A tryptophan on a β-strand of RimI, a ribosomal protein S18 acetylase from Propionibacteriales, marked the site in this design run. The starting design, an 83-residue minibinder, touched it with both a strand and a helix, and the strand also paired with the target's backbone. All the structures and binding outcomes here came from prediction, and none was measured.

Target sequence: MNDPHQLVPAAARDDVHLSQIGHSEVPRFAALYRTIWAPLGGGGREAWTVADWRSELAQPGTEAWIATLGGHNVGMAQIGWTGQGDAGFTVIGVIPSRQGEGIGGDLLTRLTRHLWEHPAPNGRATHRVWLWTLPDEHPHTIPNYLARGFQRGPDLVG

Starting binder: SRFLPIIFYQGDDEPELTKEELRREAEEVVRLAEEVIRRHPEVSRLVRELLEELREHLREGVFDGAANFNVEELRLKISFYLQ

Predicted complex (target, then binder):
Amino acid sequence: MNDPHQLVPAAARDDVHLSQIGHSEVPRFAALYRTIWAPLGGGGREAWTVADWRSELAQPGTEAWIATLGGHNVGMAQIGWTGQGDAGFTVIGVIPSRQGEGIGGDLLTRLTRHLWEHPAPNGRATHRVWLWTLPDEHPHTIPNYLARGFQRGPDLVG
Amino acid sequence: SRFLPIIFYQGDDEPELTKEELRREAEEVVRLAEEVIRRHPEVSRLVRELLEELREHLREGVFDGAANFNVEELRLKISFYLQ
Repeated sequence: MNDPHQLVPAAARDDVHLSQIGHSEVPRFAALYRTIWAPLGGGGREAWTVADWRSELAQPGTEAWIATLGGHNVGMAQIGWTGQGDAGFTVIGVIPSRQGEGIGGDLLTRLTRHLWEHPAPNGRATHRVWLWTLPDEHPHTIPNYLARGFQRGPDLVG
Repeated sequence: SRFLPIIFYQGDDEPELTKEELRREAEEVVRLAEEVIRRHPEVSRLVRELLEELREHLREGVFDGAANFNVEELRLKISFYLQ
């Protein structure tokens, strides 16, 4: 499955359970976001109400996922499709105490595969998967993305 | 600045954009987002926040990596409302 989708899988973490969340779990998703991004000075959603979160996650083509280990929340992602061939990650992260243990690479692998293997809600096949990071965020983030077969997008010509 | 987002991808190549091309993309996405908000006032807070940020880029004429990220993210958020 590598020719059109250049995904390079991380070592599997079969002990990490990954599930798509529903409406009743949105406060849990929001709390996990705050846990992951507070040490980084916030991710930009610190003032969001539960209604803001519900509105965001209810948008067409949006999915929210939580990763658990032994019943404890360890990671999260918000992903989506445009319906025009692009799909990607709006949010992906692992709680600070579990970073560096391969959970992020496994999470990225499983959800990138999910985005490639499932069409958008309108039936359009995925032709490109993208994600983003800040340069200063974490020293392992960019190496992890490259190890999964992602390549850096072009800089703006100036 | 040093805090500009870096985009990563796999799959089809993304063409390089000039600043003028990015300005035109931003103008189109702003127009589409305004239309989506009029038709679907229930859109998320992030859509409205991204729209305001992109309007600021257009008003100031500043088209850098942050502007590029905001165009892509806003396009993602509104795409299904346009279909």

Each candidate was an edited copy of the incumbent, the best binder so far.

The first candidate carried p.Leu46Asp, and predicted binding deteriorated. Leu46, in the binder's second helix, had rested against the target's Glu56, and with aspartate there was no reliable model of the complex. Placing one negative charge beside another was a plausible cause.

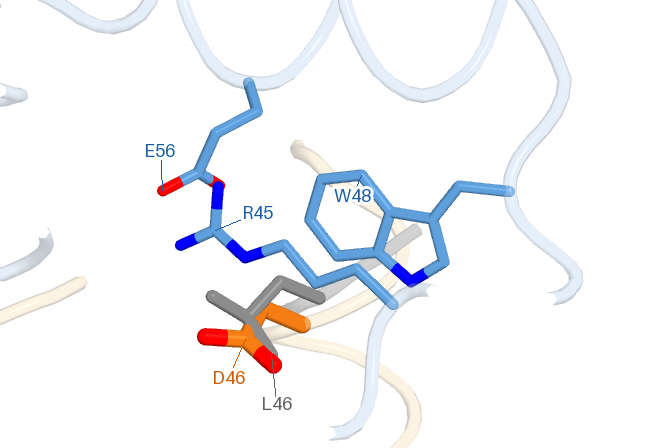
The p.Leu46Asp edit, with the old side chain in gray, the new one in orange and target residues Arg45, Trp48 and Glu56 in blue. Each close-up shows one of several predicted models, with close polar atoms joined by dashes; only those that persist from model to model count as bonds in the text.

Computed against the incumbent, p.Gly11Leu came out negative for binding. This loop glycine had only grazed the target's Trp116, His127 and Arg128, yet the leucine version could not be placed with confidence. The loop may have needed glycine's small size or its unusual backbone freedom.

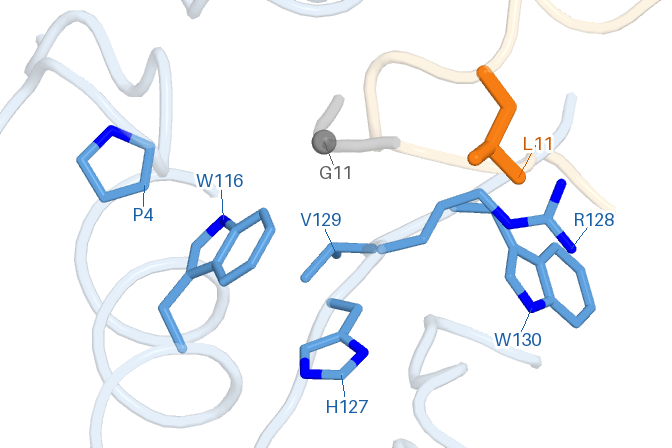
The p.Gly11Leu variant laid onto the earlier pose, near target Trp116, His127 and Arg128.

Relative to the incumbent, p.Leu76Thr weakened the predicted association. From the binder's third helix, Leu76 had leaned on the target's Thr82 and on Trp130, the tryptophan marking the site. No convincing complex emerged, perhaps because the shorter, more polar threonine covered that surface poorly.

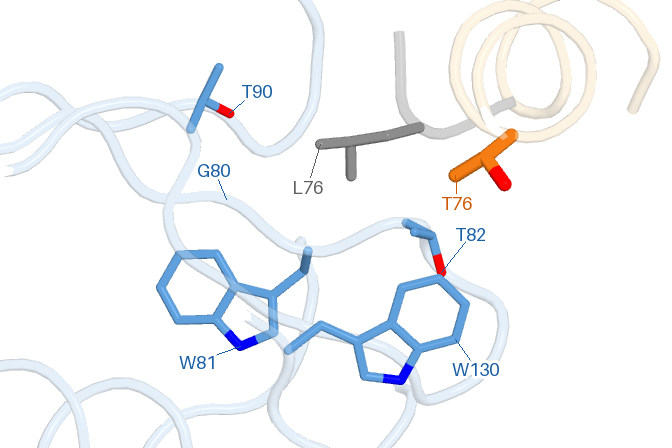
The p.Leu76Thr edit beside target Trp81, Thr82 and Trp130.

The candidate combining p.Gln10Ile and p.Arg45Pro showed poorer modelled binding and no dependable pose. The binder's Gln10 had hydrogen-bonded to the target's Trp116 and Arg148 backbone, while its Arg45 formed a salt bridge with target Asp52. Isoleucine cannot make side-chain hydrogen bonds, and proline removes the charge and can distort a helix, so either edit could have been responsible.

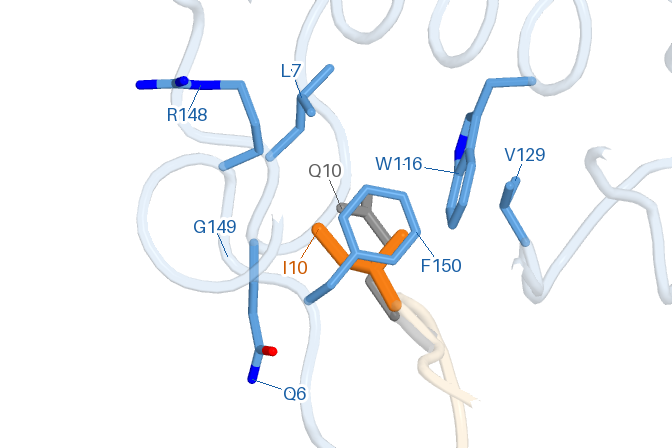
The p.Gln10Ile edit among target Gln6, Leu7, Trp116 and Phe150.

With p.Leu46Lys and p.Phe80Ile, the binder was expected to bind less strongly, and its placement became uncertain. Lysine might have suited the target's nearby Glu56, but isoleucine removed an aromatic ring that had lain against target Pro60 and Trp81. The lost ring was a reasonable suspect, though neither edit was tried alone.

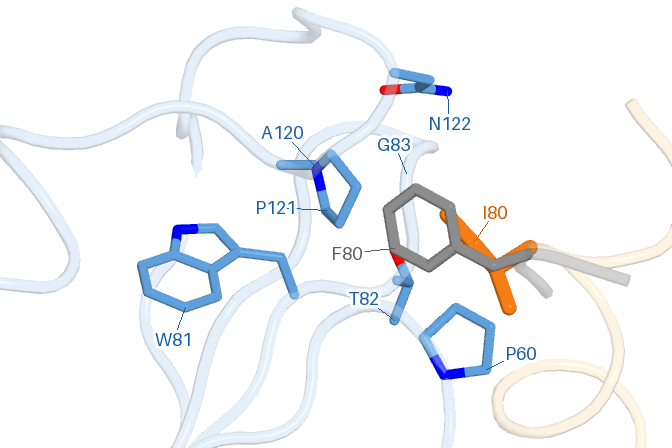
The p.Phe80Ile edit near target Pro60, Trp81 and Pro121.

The takeaway for p.Gln10Met was that predicted binding improved. Methionine kept the backbone pairing with the target's Val129 and the packing against Gln6, Leu7, Trp116 and Phe150. It gave up glutamine's hydrogen bonds to Trp116 and Arg148 but reached Thr112 and Gly149. This largely nonpolar pocket seemed to prefer a flexible, greasy side chain, and the candidate became the incumbent.

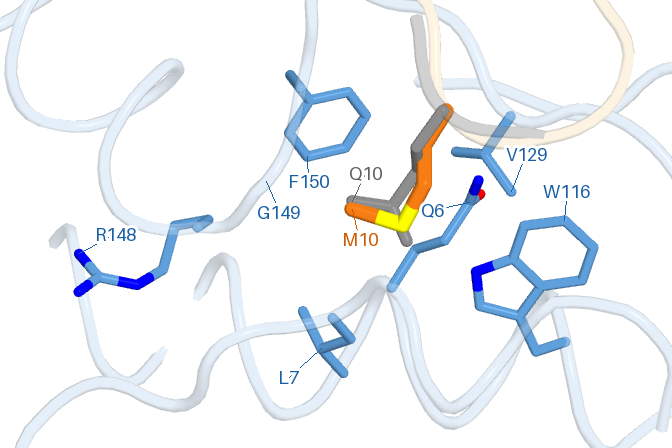
The p.Gln10Met edit among target Leu7, Trp116, Gly149 and Phe150.

For p.Lys77Gln, the computed outcome was strongly negative for binding. Lys77, on the binder's third helix, had formed a salt bridge with the target's Glu56. Neutral glutamine left no trustworthy pose, suggesting that the charge pair helped hold this helix in place.

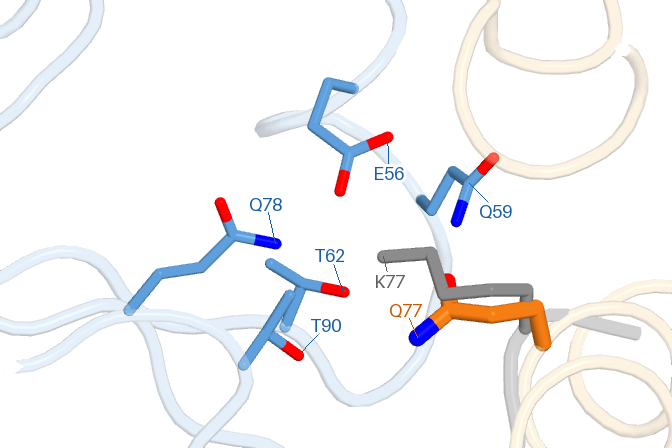
The p.Lys77Gln variant laid onto the earlier pose, near target Glu56 and Gln59.

Compared with the incumbent, p.Phe69Val greatly strengthened the modelled association and was carried forward. Valine touched the target's Trp132, just as phenylalanine had. Elsewhere, binder Ser1 gained a hydrogen bond to target Asp136, and binder Ile7 and Lys19 met target Trp130 and Leu156, respectively, while hydrogen bonds to target Ser55 and Thr82 disappeared. The smaller side chain may have let the whole binder settle more comfortably.

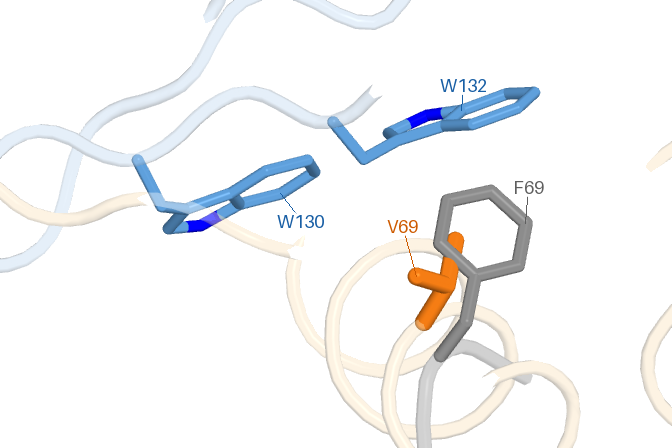
The p.Phe69Val edit beside target Trp130 and Trp132.

The p.Arg45Met and p.Leu76Ile candidate showed far poorer predicted binding, with no credible docking. Methionine could not keep the salt bridge to the target's Asp52. Isoleucine, which branches closer to the backbone than leucine, may have fitted badly against target Gly80, Trp81, Thr82 and Trp130. The two effects could not be separated.

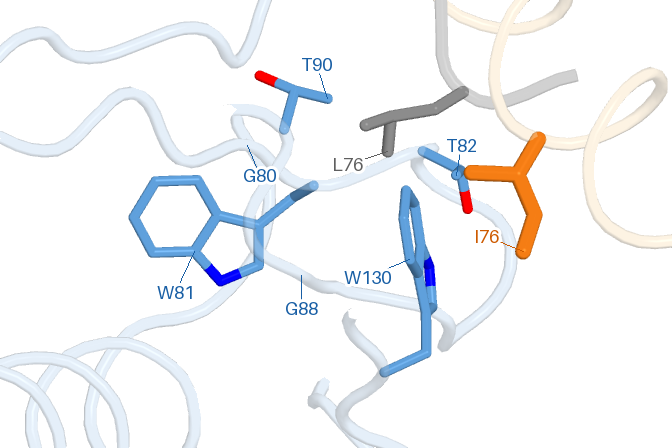
The p.Leu76Ile edit near target Gly80, Trp81, Thr82 and Trp130.

A candidate with p.Phe3Pro and p.Leu46Arg was predicted to bind about as strongly as the incumbent, which stayed. Proline preserved the contacts with the target's Pro135 and Asp136. Arginine kept leucine's contact with target Trp48 but lost the one with Glu56, forming no salt bridge despite its complementary charge.

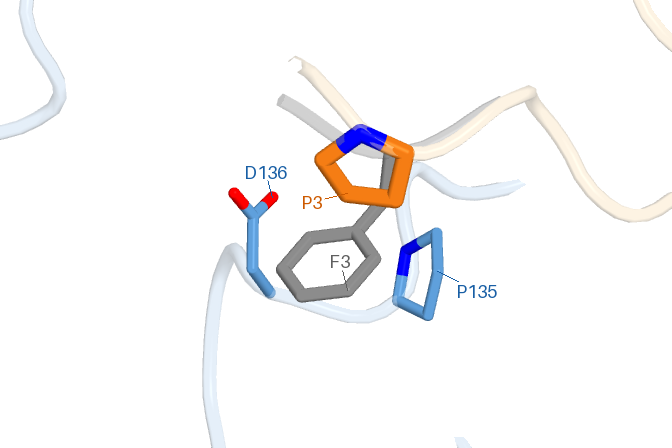
The p.Phe3Pro edit beside target Pro135 and Asp136.

With p.Phe8Ile and p.Lys19Leu together, computed binding deteriorated sharply. The binder's Phe8 had filled a hydrophobic pocket that included the target's Leu131, Ile142, Tyr145 and Phe150. Isoleucine stayed there and touched Thr133, but no longer reached Leu146, Gln151 or Arg152. Binder residue 19 lost its backbone bond to target Val157, and binder Met10 slipped off target Gln6 and Trp116. An underfilled pocket was one possible cause among several.

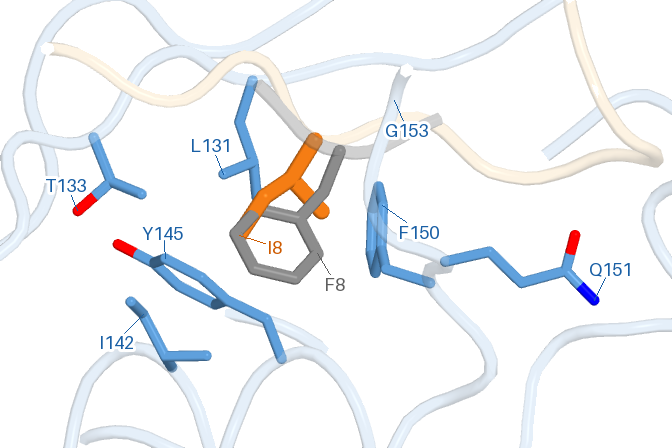
The p.Phe8Ile edit among target Leu131, Ile142, Tyr145 and Phe150.

Modelled against the incumbent, p.Val43Ile with p.Val69Lys was heavily negative for binding and yielded no well-defined complex. The binder's Val43 had hardly met the target's Gln59, whereas its Val69 sat against target Trp132. A long, charged lysine at that nonpolar contact seemed the likelier problem, though the pairing left this open.

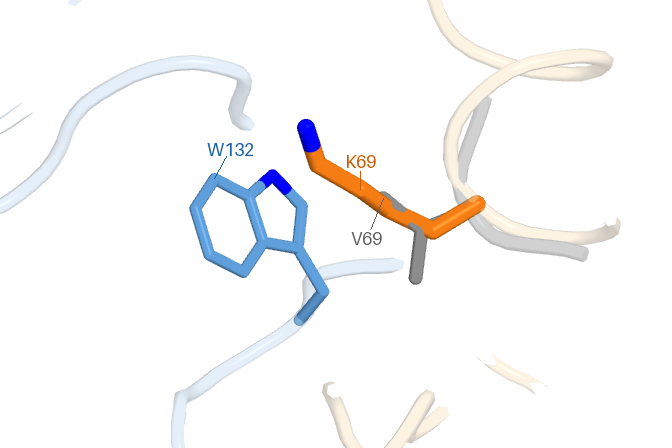
The p.Val69Lys edit beside target Trp132.

On its own, p.Phe3Pro did not appreciably alter the predicted association and was not kept. Proline again lay against the target's Pro135 and Asp136, although binder Ser1 lost its hydrogen bond to the latter. This loop contact apparently did not require an aromatic ring.

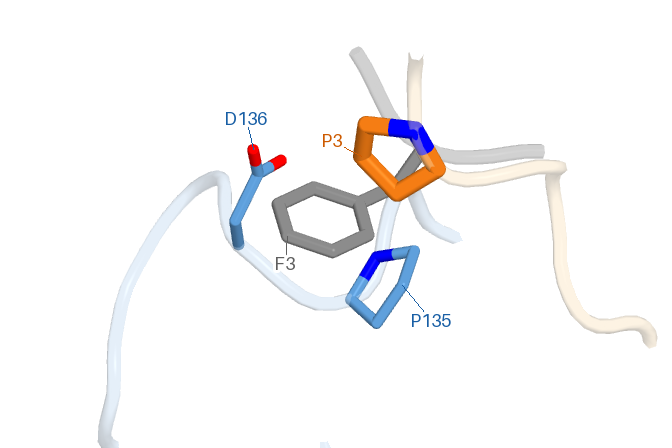
The p.Phe3Pro edit with target Pro135 and Asp136.

The candidate pairing p.Asp13Phe with p.Leu46Arg showed better predicted binding and became the incumbent. The binder's Asp13 had made no lasting contact, but phenylalanine lay across the target's Gln151, Gly153 and Pro154, and binder Pro15 and Leu17 gained backbone hydrogen bonds to target Asp155. Binder Arg46 again touched target Trp48. Since that arginine had appeared in a neutral candidate, the ring probably contributed more, perhaps by steadying its loop, but it was never tested alone.

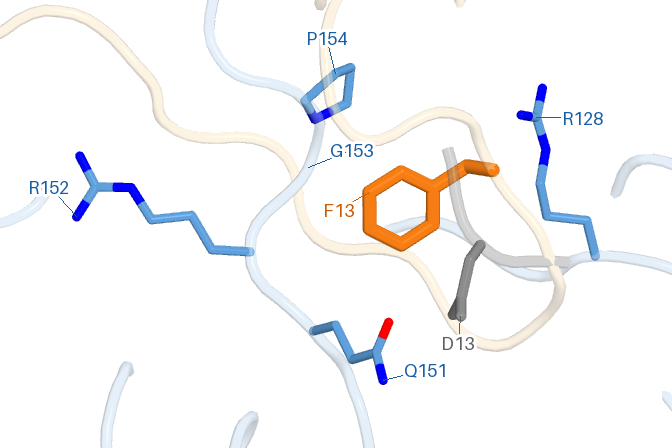
The p.Asp13Phe edit near target Gln151, Gly153 and Pro154.

The p.Arg45Lys candidate was expected to bind about as strongly as the incumbent, so arginine stayed. Lysine reproduced both the packing against the target's Trp48 and the salt bridge with Asp52. A long side chain with a positive tip appeared to be enough.

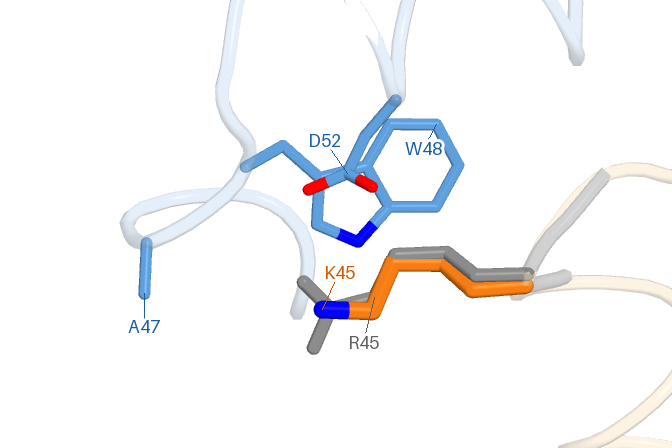
The p.Arg45Lys edit beside target Ala47, Trp48 and Asp52.

The verdict on p.Leu76Gln was that predicted binding deteriorated badly. Leucine had nestled against the target's Gly80, Trp81, Thr82 and Trp130, and the glutamine version found no reliable placement. As with threonine earlier, a polar group seemed ill suited to this tryptophan-lined patch.

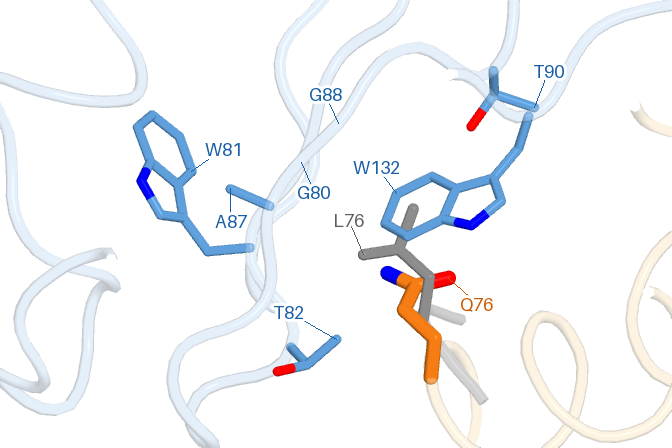
The p.Leu76Gln edit near target Gly80, Trp81 and Thr82.

Computed against the incumbent, p.Phe8His came out strongly negative for binding, and the complex could no longer be modelled with confidence. Histidine is aromatic, but smaller and more polar than phenylalanine. The pocket around the target's Leu131, Ile142 and Leu146 probably needed hydrophobic bulk as well as a ring's shape.

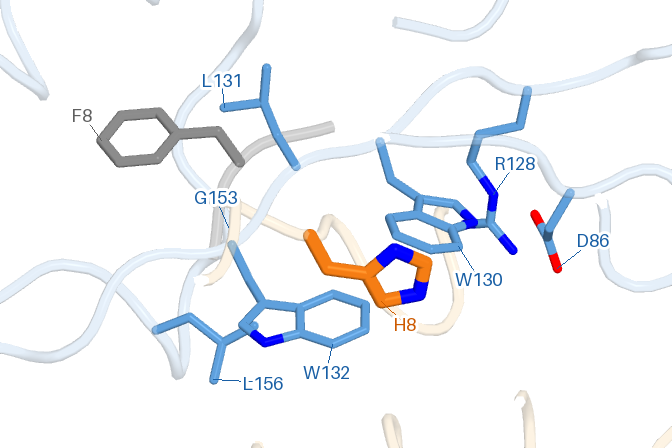
The p.Phe8His edit with target Trp130, Leu131, Trp132 and Gly153.

Together, p.Pro15His and p.Leu17Tyr left the modelled association essentially unchanged, and neither was kept. Both positions retained their backbone hydrogen bonds to the target's Asp155, and tyrosine also preserved leucine's bond to Val157 and its packing against Pro154 and Leu156. Reliance on the backbone may explain why this stretch tolerated such different side chains.

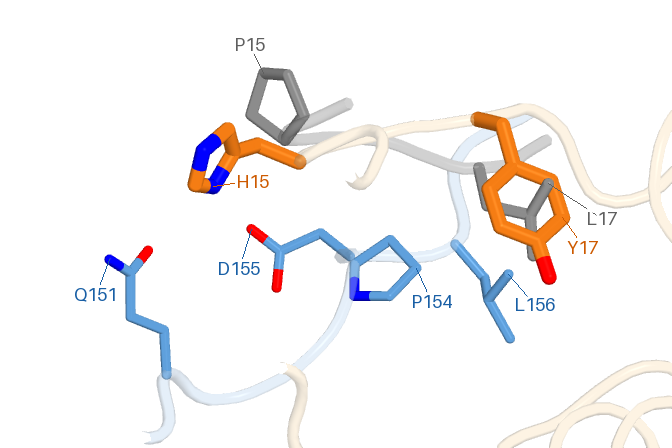
The p.Pro15His and p.Leu17Tyr edits along target Pro154, Asp155 and Leu156.

The best design overall carried p.Gln10Met, p.Asp13Phe, p.Leu46Arg and p.Phe69Val. It had a confidently modelled interface and was predicted to bind far better than the start.

Final binder: SRFLPIIFYMGDFEPELTKEELRREAEEVVRLAEEVIRRHPEVSRRVRELLEELREHLREGVFDGAANVNVEELRLKISFYLQ

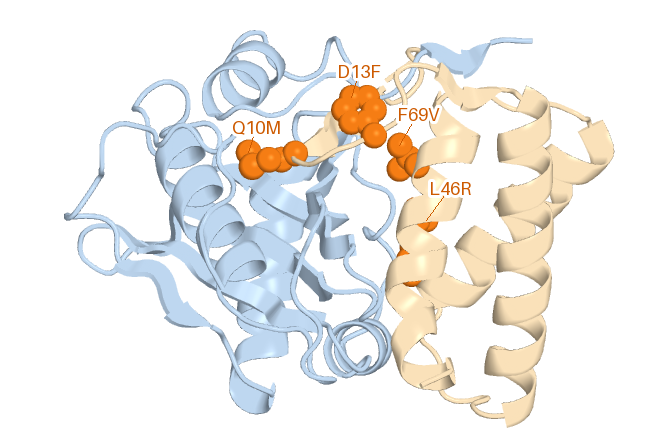
The final complex, with the target in pale blue, the binder in pale orange and side chains that differ from the start as orange spheres.

Overall, the predictions favored a binder that paired its backbone with the target's Val129 to Thr133 and Gln151 to Val157 stretches, then added well-fitted hydrophobic side chains. On the binder, that meant phenylalanine at position 8, methionine at 10 and probably an aromatic ring at 13, with glycine kept at 11. In the helices, they favored a small nonpolar residue at 69, leucine at 76 and, less certainly, phenylalanine at 80. Positive charges suited the target's acidic helix, with lysine at binder position 77 facing Glu56, and arginine or lysine at 45 facing Asp52.

Binder positions 3, 15 and 17 tolerated the replacements tried, and 46 accepted leucine or arginine. The changes to avoid, by these predictions, were an acid at 46, added bulk at 11, a large ring or possibly a charge at 69, loss of the charge at 77, and polar side chains at 8 or 76.